# Side-chain recognition between a nanobody and a bacterial methyltransferase

The target is a class I SAM-dependent methyltransferase from Bacillaceae, or possibly one domain of it. Enzymes of this class transfer methyl groups from S-adenosylmethionine.

Target sequence: MNEFDALFSNAILHWVKEADEALHCIYRSLKQGGRFVAEFGGKGNVQLITSEIINQLKSLNANYKEENFPWYFPSICEYSSLMDKSRFRVTFAQHFDRPTALEGENGLRNWITMFAGNMFRNIDEDIQEAAIRNAENNLKEVLYSNGSWTADYKRIRVVGIKE

Starting binder, a 121-residue nanobody: QVQLVESGGGLVQAGGSLRLSCAASGYIDSIGVMGWFRQAPGKEREGVAAMNLFYGNTLYADSVKGRFTISRDKGKNTVYLQMDSLKPEDTATYYCAASDPGFLPLKFDQWGQGTQVTVSS

Structure prediction before any mutation:
């Protein structure tokens, strides 16, 4: 396993809820003194969108399960602590906003369907459609401008050394 | 550095079926969404279908909904487009595309070379 001088991970780790197991695998894959570099969704990532979806599902009396939230969005403190427990020396951590345009009138709907679909697991399709439609209506004033939606992305970026 | 290779295109009569395949190779851990686009001569490229590789969620263009089905093998290295009830309007070059899992809105950075589908009347 100790085969790599460096491992770069972009935009994958927020999908991996077993973050300690992922860090274990990364650690084993690196040579001594090897470098782990990652950037992914951090605390607060897309919170305007996800909070509105949850509010709409509750308002429609749907049985939303928190375990169906698709992502792990840690803070710097949370993830740096986990890196330290996994035997990495954390040499860099940053949390930043990255608002990003979603193309077209259906940009938010397409985003919700493609990325947040697991939040609707075991919920009737007519309720899913109503929740999405209501979320679009409520978020339009905040996230829609000049023919384009904006996703409220927030990212973390970290560097750790295997010592 | 992902390479995408399409196959399965060809000539088919209206009402017929084709199945397109897209094999991904290289740094496939960077792929979060795979999809199919098409472009007819003189027209803009349009999205046809897409699939989230973590949870299997799908998205279809209205013009193909109910007729086309995107799927994948368990290895997540290959996606398919089953095209049923084909119409002459479906004639186009079909491209496989991949996007990272970073929430970029259907901005597909990796593209295949394309495969021609021709539907005769």
């Amino acid at each position: 396993m100790n085969e790599f001088d460096a491992l770069f991970s972009n935009a994958i780790l927020h999908w991996v809820k077993e973050a300690d197991e992922a860090l274990h695998c990364i650690y084993r894959s690196l040579k001594q003194g090897g470098r782990f570099v990652a950037e992914f969704g951090g605390k607060g990532n897309v919170q305007l969108i996800t909070s509105e979806i949850i509010n709409q599902l509750k308002s429609l009396n749907a049985n939303y399960k928190e375990e169906n939230f698709p992502w792990y969005f840690p803070s710097i403190c949370e993830y740096s602590s986990l890196m330290d427990k996994s035997r990495f020396r954390v040499t860099f951590a940053q949390h930043f906003d990255r608002p990003t345009a979603l193309e077209g009138e259906n940009g938010l709907r397409n985003w919700i369907t493609m990325f947040a679909g697991n939040m609707f697991r075991n919920i009737d399709e007519d309720i899913q459609e109503a929740a999405i439609r209501n979320a679009e209506n409520n978020l339009k004033e905040v996230l829609y401008s000049n023919g384009s939606w904006t996703a409220d992305y927030k990212r973390i970026r970290v560097v750790g050394i295997k010592e | 550095q992902v390479q995408l290779v399409e196959s399965g295109g060809g000539l088919v009569q209206a009402g017929g079926s084709l199945r397109l395949s897209c094999a991904a190779s290289g740094y496939i851990d960077s792929i979060g969404v795979m999809g199919w686009f098409r472009q007819a001569p003189g027209k803009e490229r349009e999205g046809v279908a897409a699939m989230n590789l973590f949870y299997g969620n799908t998205l279809y263009a209205d013009s193909v909904k109910g007729r086309f089905t995107i799927s994948r093998d368990k290895g997540k290295n290959t996606v398919y487009l089953q095209m049923d009830s084909l119409k002459p309007e479906d004639t186009a070059t079909y491209y496989c595309a991949a996007s990272d899992p970073g929430f970029l809105p259907l901005k597909f950075d990796q593209w295949g070379q394309g495969t021609q589908v021709t539907v005769s009347s």

Numbering runs sequentially along each chain and follows no antibody scheme. The target's site is rich in aromatic residues, and includes helical segments bearing His14 and Trp15 and running from Asn110 to Phe115, with Trp71, Phe73 and Tyr153 in loops. At the outset, nanobody Val33 in CDR1 meets target Met114 and Phe115, and CDR2 reaches from target Trp15 to the helix carrying Met114. In CDR3, Phe103 lies among target His14, Trp71, Phe73, Trp111, Phe115 and Tyr153.

All structures are computed, and each effect comes from comparing modelled interfaces rather than from measurement. Every trial makes one or more swaps in the template, meaning the best nanobody so far.

## 1. p.Val33Ile, p.Phe103Trp and p.Pro105Tyr

Together, these swaps are predicted to stabilize the complex greatly. The nanobody shifts its pose, and Trp103 leaves the aromatic cluster that held the phenylalanine, lying instead against target Asn10, Ala11, His14, Glu39, Phe40 and Arg155. Where Pro105 had no lasting partner, Tyr105 meets target Thr100, Leu102 and Tyr153 and hydrogen-bonds to the backbone of Ala101. Ile33 keeps the valine's partners, target Met114 and Phe115.

Elsewhere, nanobody Phe54 and Tyr55 let go of target Trp15, while the backbone of nanobody Gly102 gains a hydrogen bond to target His14. The broader reach of CDR3 plausibly outweighs the losses, though no single swap can be credited. This variant becomes the template.

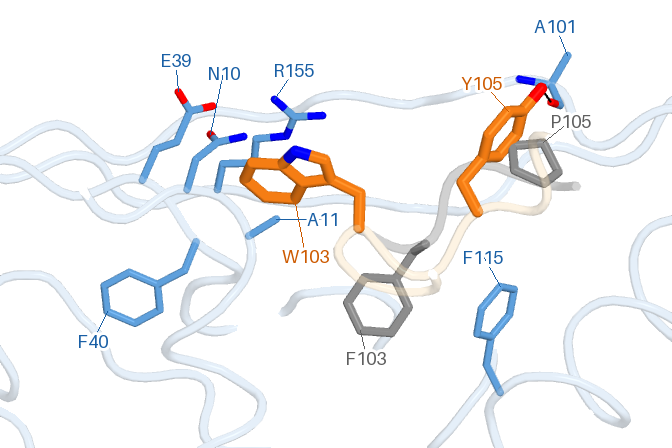
The p.Phe103Trp and p.Pro105Tyr swaps, with old side chains in gray, new ones in orange and target residues, including Asn10, Glu39, Phe40, Ala101 and Arg155, in blue. Dashes in these pictures mark polar contacts in a single prediction; a bond that most other predictions lack is treated as absent in the text.

## 2. p.Leu59Phe

This CDR2 swap is predicted to destabilize the complex severely. Leu59 rests against target Asn110, Thr113 and Met114, whereas the phenylalanine variant cannot be placed reliably. A rigid ring may be too bulky for this spot on the helix. Leucine stays.

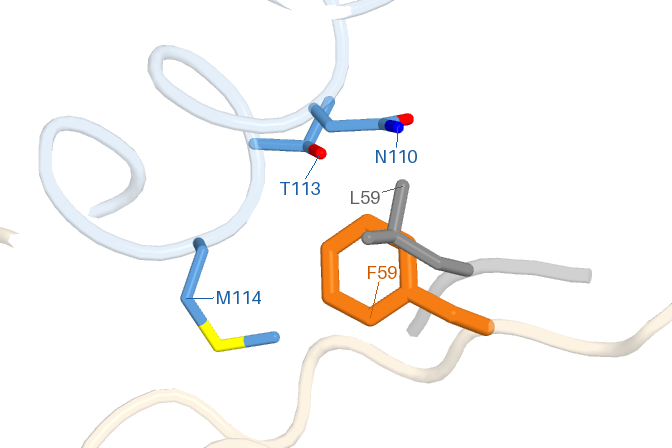
The p.Leu59Phe swap beside target Asn110, Thr113 and Met114.

## 3. p.Tyr55Ser and p.Trp103Glu

A large predicted destabilization follows this pair. Ser55 loses the tyrosine's contact with target Asn118. Glu103 hydrogen-bonds to target Asn10 and still touches Ala11, but gives up His14, Glu39, Phe40 and Arg155. One polar bond is probably poor compensation for a broad indole surface, although the serine may share the cost. The template is unchanged.

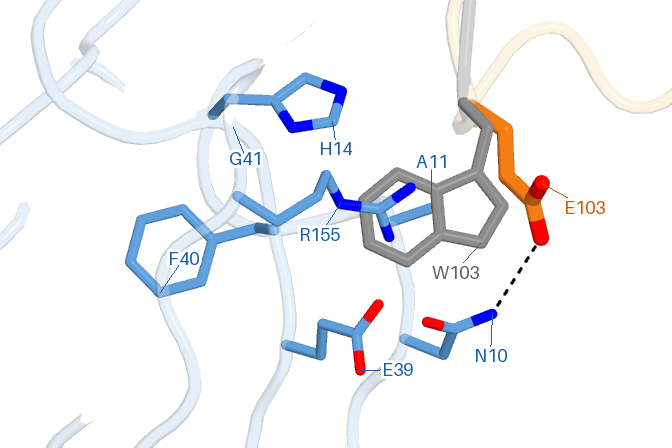
The p.Trp103Glu swap with target Asn10, Ala11, His14, Glu39, Phe40 and Arg155.

## 4. p.Pro101Met

Methionine at this CDR3 position is predicted to stabilize the complex. In the template, Pro101 touches only target Phe115; Met101 keeps that contact and reaches Trp15 as well. A flexible, sulfur-containing chain suits aromatic faces, and bridging two of them likely explains the gain. The swap is carried forward.

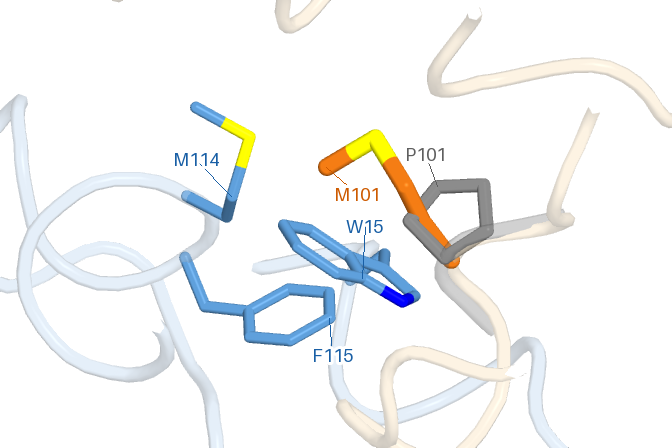
The p.Pro101Met swap near target Trp15, Met114 and Phe115.

## 5. p.Tyr55Val, p.Leu59Tyr and p.Gly102Thr

With these three swaps, the complex is predicted to be much less stable. No dependable binding geometry emerges. In the template, the backbone of Gly102 hydrogen-bonds to target His14 and Trp15, a close approach that a branched threonine might obstruct. Tyr59 also brings back a ring where phenylalanine fared poorly, and Val55 removes the ring that touched target Asn118. Their effects cannot be separated, and none is kept.

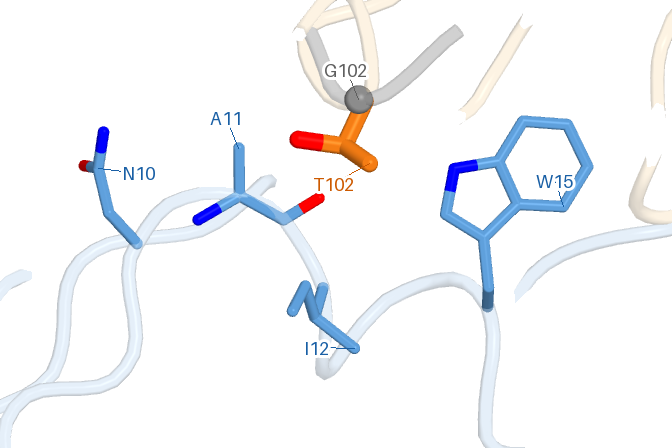
The p.Gly102Thr swap with target Asn10, Ala11, Ile12 and Trp15.

## 6. p.Tyr55Asp and p.Leu59Ile

These two CDR2 swaps are predicted to stabilize the complex. Asp55 gives up target Asn118 and only grazes Gly117, while Ile59 retains all the leucine's partners, target Asn110, Thr113 and Met114. Nearby, nanobody Asn57 gains a hydrogen bond to the backbone of target Thr113. The loop may sit better against the helix, but which swap is responsible is unknown. Both enter the template.

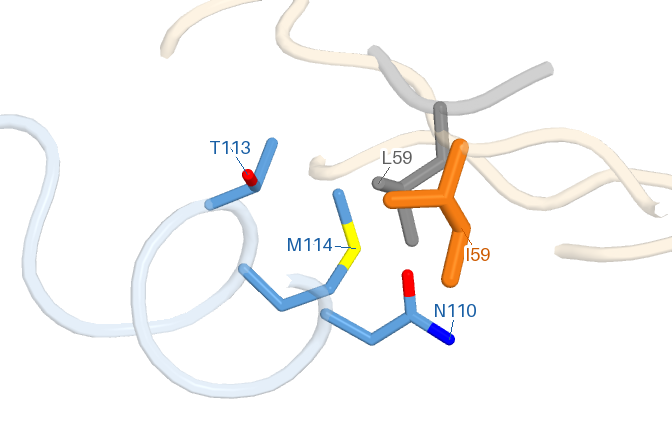
The p.Leu59Ile swap beside target Asn110, Thr113 and Met114.

## 7. p.Leu104Glu

Glutamate here is predicted to destabilize the complex sharply. In the template, Leu104 occupies much of the pocket that first held Phe103, among target His14, Trp15, Trp71, Trp111 and Phe115, and its backbone hydrogen-bonds to Trp111 and Tyr153. The variant has no trustworthy pose, probably because burying a carboxylate among these rings means stripping away its water with little return. Leucine is retained.

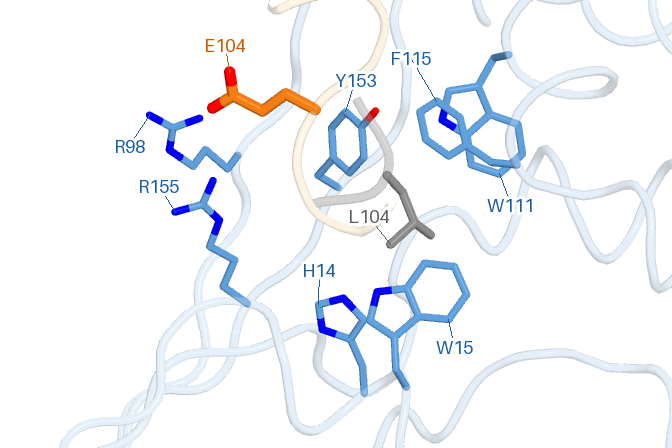
The p.Leu104Glu swap, laid onto the template's pose, with target His14, Trp15, Trp111, Phe115 and Tyr153.

## 8. p.Met101Ala and p.Tyr105Ser

The prediction for this pair is a far less stable complex. Ala101 only brushes target Trp15 and Phe115, which methionine bridged. Ser105 loses target Thr100 and Leu102 and makes only faint contact with Phe115 and Tyr153. Nanobody Asn57 and Gly102 each lose a hydrogen bond too. A few contacts appear, including nanobody Phe54 with target Trp15, but they seem not to replace two large side chains. The template stands.

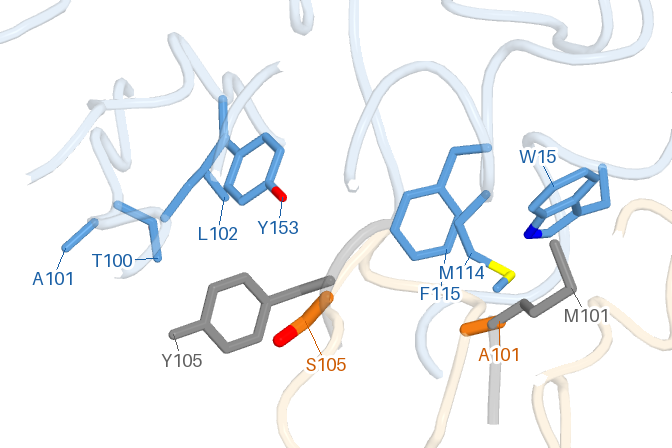
The p.Met101Ala and p.Tyr105Ser swaps with target Trp15, Thr100, Leu102, Phe115 and Tyr153.

## 9. p.Asn57Tyr and p.Trp103Val

This combination is predicted to destabilize the complex heavily. Its placement is too uncertain for new contacts to be read. Tyrosine removes the amide with which Asn57 bonds to the backbone of target Thr113, and valine is presumably too short to span the surface from target Asn10 to Arg155. Either could account for the result, and both are dropped.

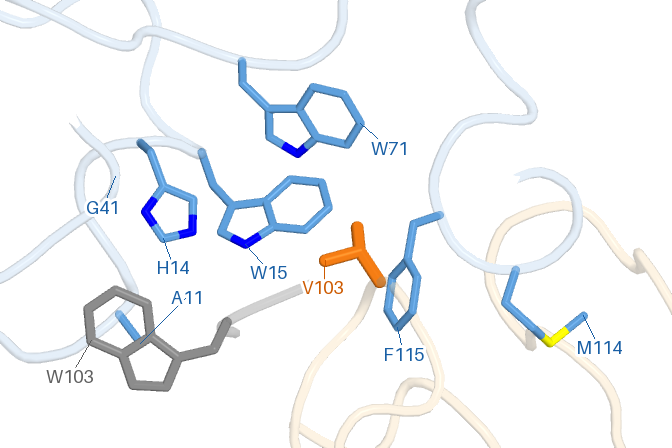
The p.Trp103Val swap, laid onto the template's pose, with target Ala11, His14, Trp15 and Gly41.

## 10. p.Ile59Met and p.Leu104Ala

Predicted stability falls steeply with these swaps. The nanobody finds no convincing position. Alanine would leave the target's aromatic pocket largely empty, a likely cause, though replacing the compact Ile59 with a longer chain beside target Met114 may contribute. The template remains as it was.

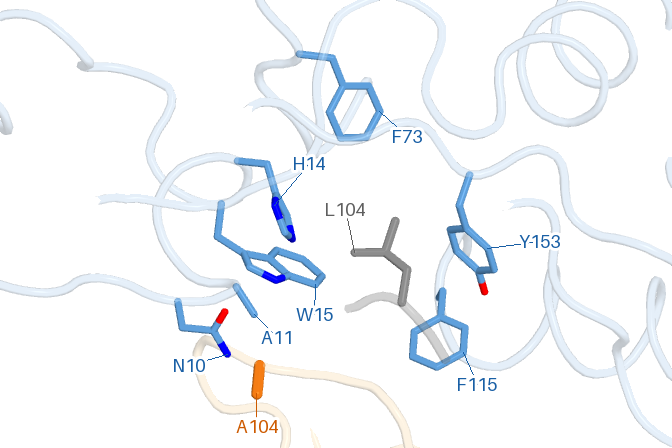
The p.Leu104Ala swap, laid onto the template's pose, with target His14, Trp15, Phe73, Phe115 and Tyr153.

## 11. p.Ile33Thr and p.Ile59Thr

The two threonines are predicted to destabilize the complex markedly. Both isoleucines touch target Met114, with Ile33 also meeting Phe115, and without them the pose is unresolved. Threonine keeps the branching but is smaller and carries a hydroxyl, which suggests that nonpolar surface matters at one or both positions. Neither swap is adopted.

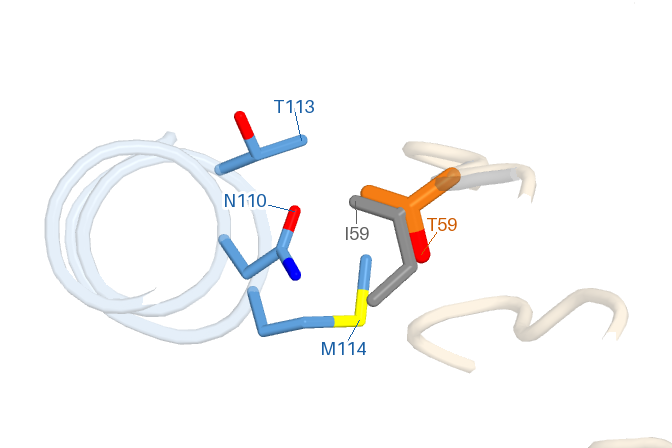
The p.Ile59Thr swap, laid onto the template's pose, beside target Asn110, Thr113 and Met114.

## 12. p.Ile59Ser and p.Trp103Tyr

Here the model predicts a major destabilization. The nanobody adopts a different pose, in which Ser59 trades the isoleucine's three nonpolar contacts for a hydrogen bond to the backbone of target Thr113. Of the tryptophan's partners, Tyr103 keeps only a glancing touch on target Arg155. An aromatic ring at 103 does not preserve the arrangement, at least alongside Ser59, and the template is kept.

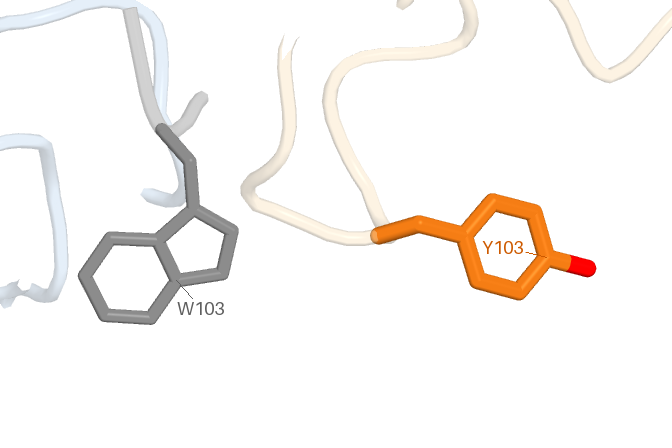
The p.Trp103Tyr swap, with the template laid onto the new pose and no target residue near enough to draw.

## 13. p.Trp103Leu, p.Leu104Gly and p.Tyr105Ser

Changing these consecutive CDR3 residues is predicted to destabilize the complex greatly. No credible pose results. All three side chains shrink, which would withdraw surface from around target Phe40, from the aromatic pocket and from target Thr100 and Leu102 at once. Glycine may also loosen the loop. The variant is set aside.

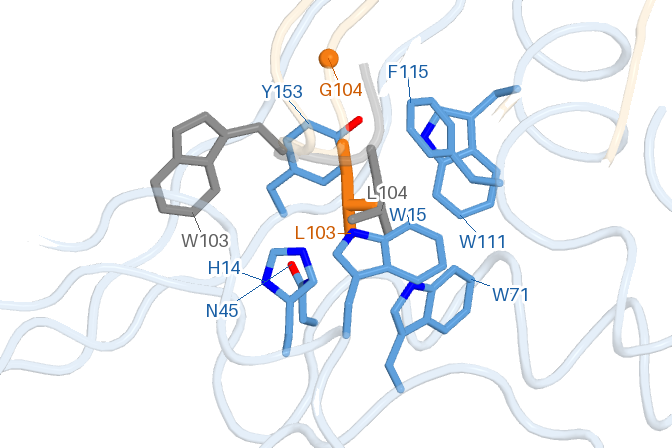
The p.Trp103Leu and p.Leu104Gly swaps with target His14, Trp15, Trp71, Trp111, Phe115 and Tyr153.

## 14. p.Leu106Phe

By prediction, this CDR3 swap leaves the complex far less stable. Phe106 keeps the leucine's contacts with target Met114 and Phe115 and adds Asn110, while nanobody Tyr105 loses target Leu102. The ring may nudge its neighbor out of place, but the contacts alone hardly explain so large an effect. Leu106 remains.

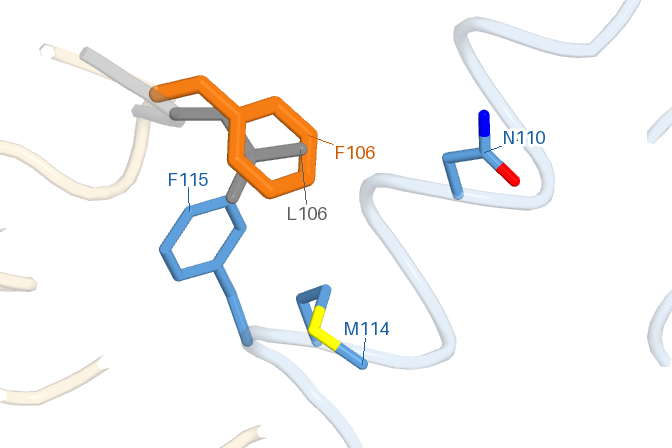
The p.Leu106Phe swap beside target Asn110, Met114 and Phe115.

## 15. p.Ile33Lys, p.Thr58Gly and p.Leu106Tyr

These swaps are predicted to destabilize the complex profoundly. The model cannot settle on a pose. Lys33 would bring a charge to nonpolar target Met114 and Phe115, and Tyr106 puts a ring where phenylalanine was disfavored. Thr58 only skims target Thr113 and Met114, so glycine might act more through loop flexibility. No one cause is isolated, and the template holds.

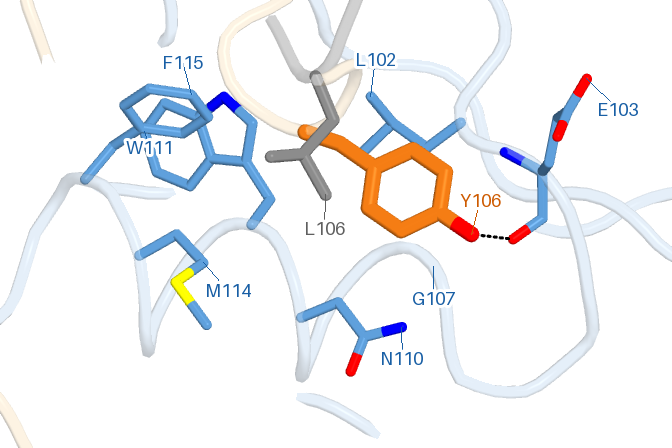
The p.Leu106Tyr swap with target Asn110, Trp111, Met114 and Phe115.

## 16. p.Leu104Asn

A strong destabilization is predicted for asparagine. The variant lacks a well-defined pose, although its side chain is close to leucine in size and carries no charge. Taken with the glutamate result, this suggests that the pocket formed by target Trp15, Trp71, Trp111 and Phe115 disfavors polarity itself. Leu104 is kept.

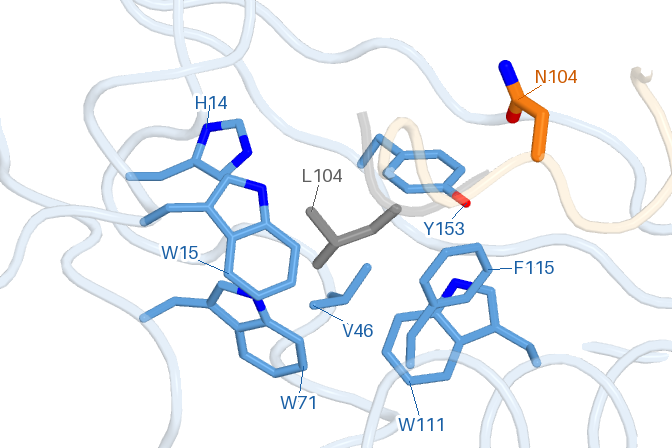
The p.Leu104Asn swap, laid onto the template's pose, with target His14, Trp15, Trp71, Trp111 and Phe115.

## 17. p.Ala50Gly

Removing this CDR2 methyl group is predicted to destabilize the complex severely. Alanine and glycine alike make only marginal contact with target Met114. Nanobody Leu104 gains a contact with target Tyr153, and Tyr105 loses target Leu102. These small changes do not account for the outcome; alanine may help support the surrounding loops. It stays in the template.

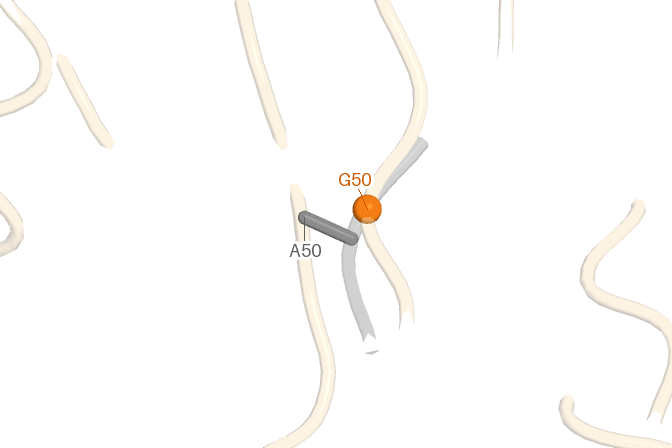
The p.Ala50Gly swap, with no target residue near enough to draw.

## The resulting design

The best design overall comes from trial 6 and carries p.Val33Ile, p.Tyr55Asp, p.Leu59Ile, p.Pro101Met, p.Phe103Trp and p.Pro105Tyr. Its interface is modelled with confidence, and its complex is predicted to be far more stable than the starting one.

Final sequence: QVQLVESGGGLVQAGGSLRLSCAASGYIDSIGIMGWFRQAPGKEREGVAAMNLFDGNTIYADSVKGRFTISRDKGKNTVYLQMDSLKPEDTATYYCAASDMGWLYLKFDQWGQGTQVTVSS

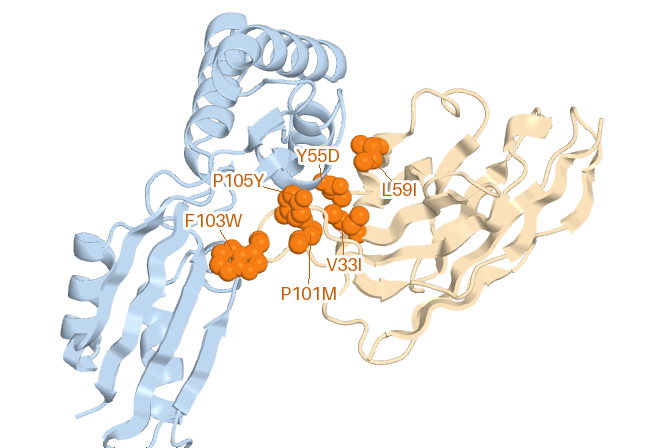
The whole complex, with the target in pale blue, the nanobody in pale orange and side chains that differ from the start as orange spheres.

## What the target wants from a binder

The predictions favor an interface carried by CDR3 positions 101 to 106. Leu104 supplies a nonpolar plug for the target's aromatic pocket, and Met101 a long, flexible bridge between target Trp15 and Phe115. Between them, Gly102 offers backbone hydrogen bonds. Large aromatics are favored on either side of the plug, with Trp103 toward target Phe40 and Arg155, and Tyr105 toward target Thr100, Leu102 and Tyr153, although neither was varied alone.

Around target Met114, the predictions favor medium-sized aliphatic side chains at binder positions 33, 59 and 106, with Asn52 and Asn57 bonding to the target's backbone. Position 55 appears not to need its ring.

The changes they disfavor most clearly are polar or charged residues at 104, phenylalanine at 59 or 106, and glycine at 50. Shrinking the large CDR3 side chains also fares poorly in every combination tried. In these models, an extra contact or hydrogen bond does not ensure a gain when the surrounding fit is disturbed.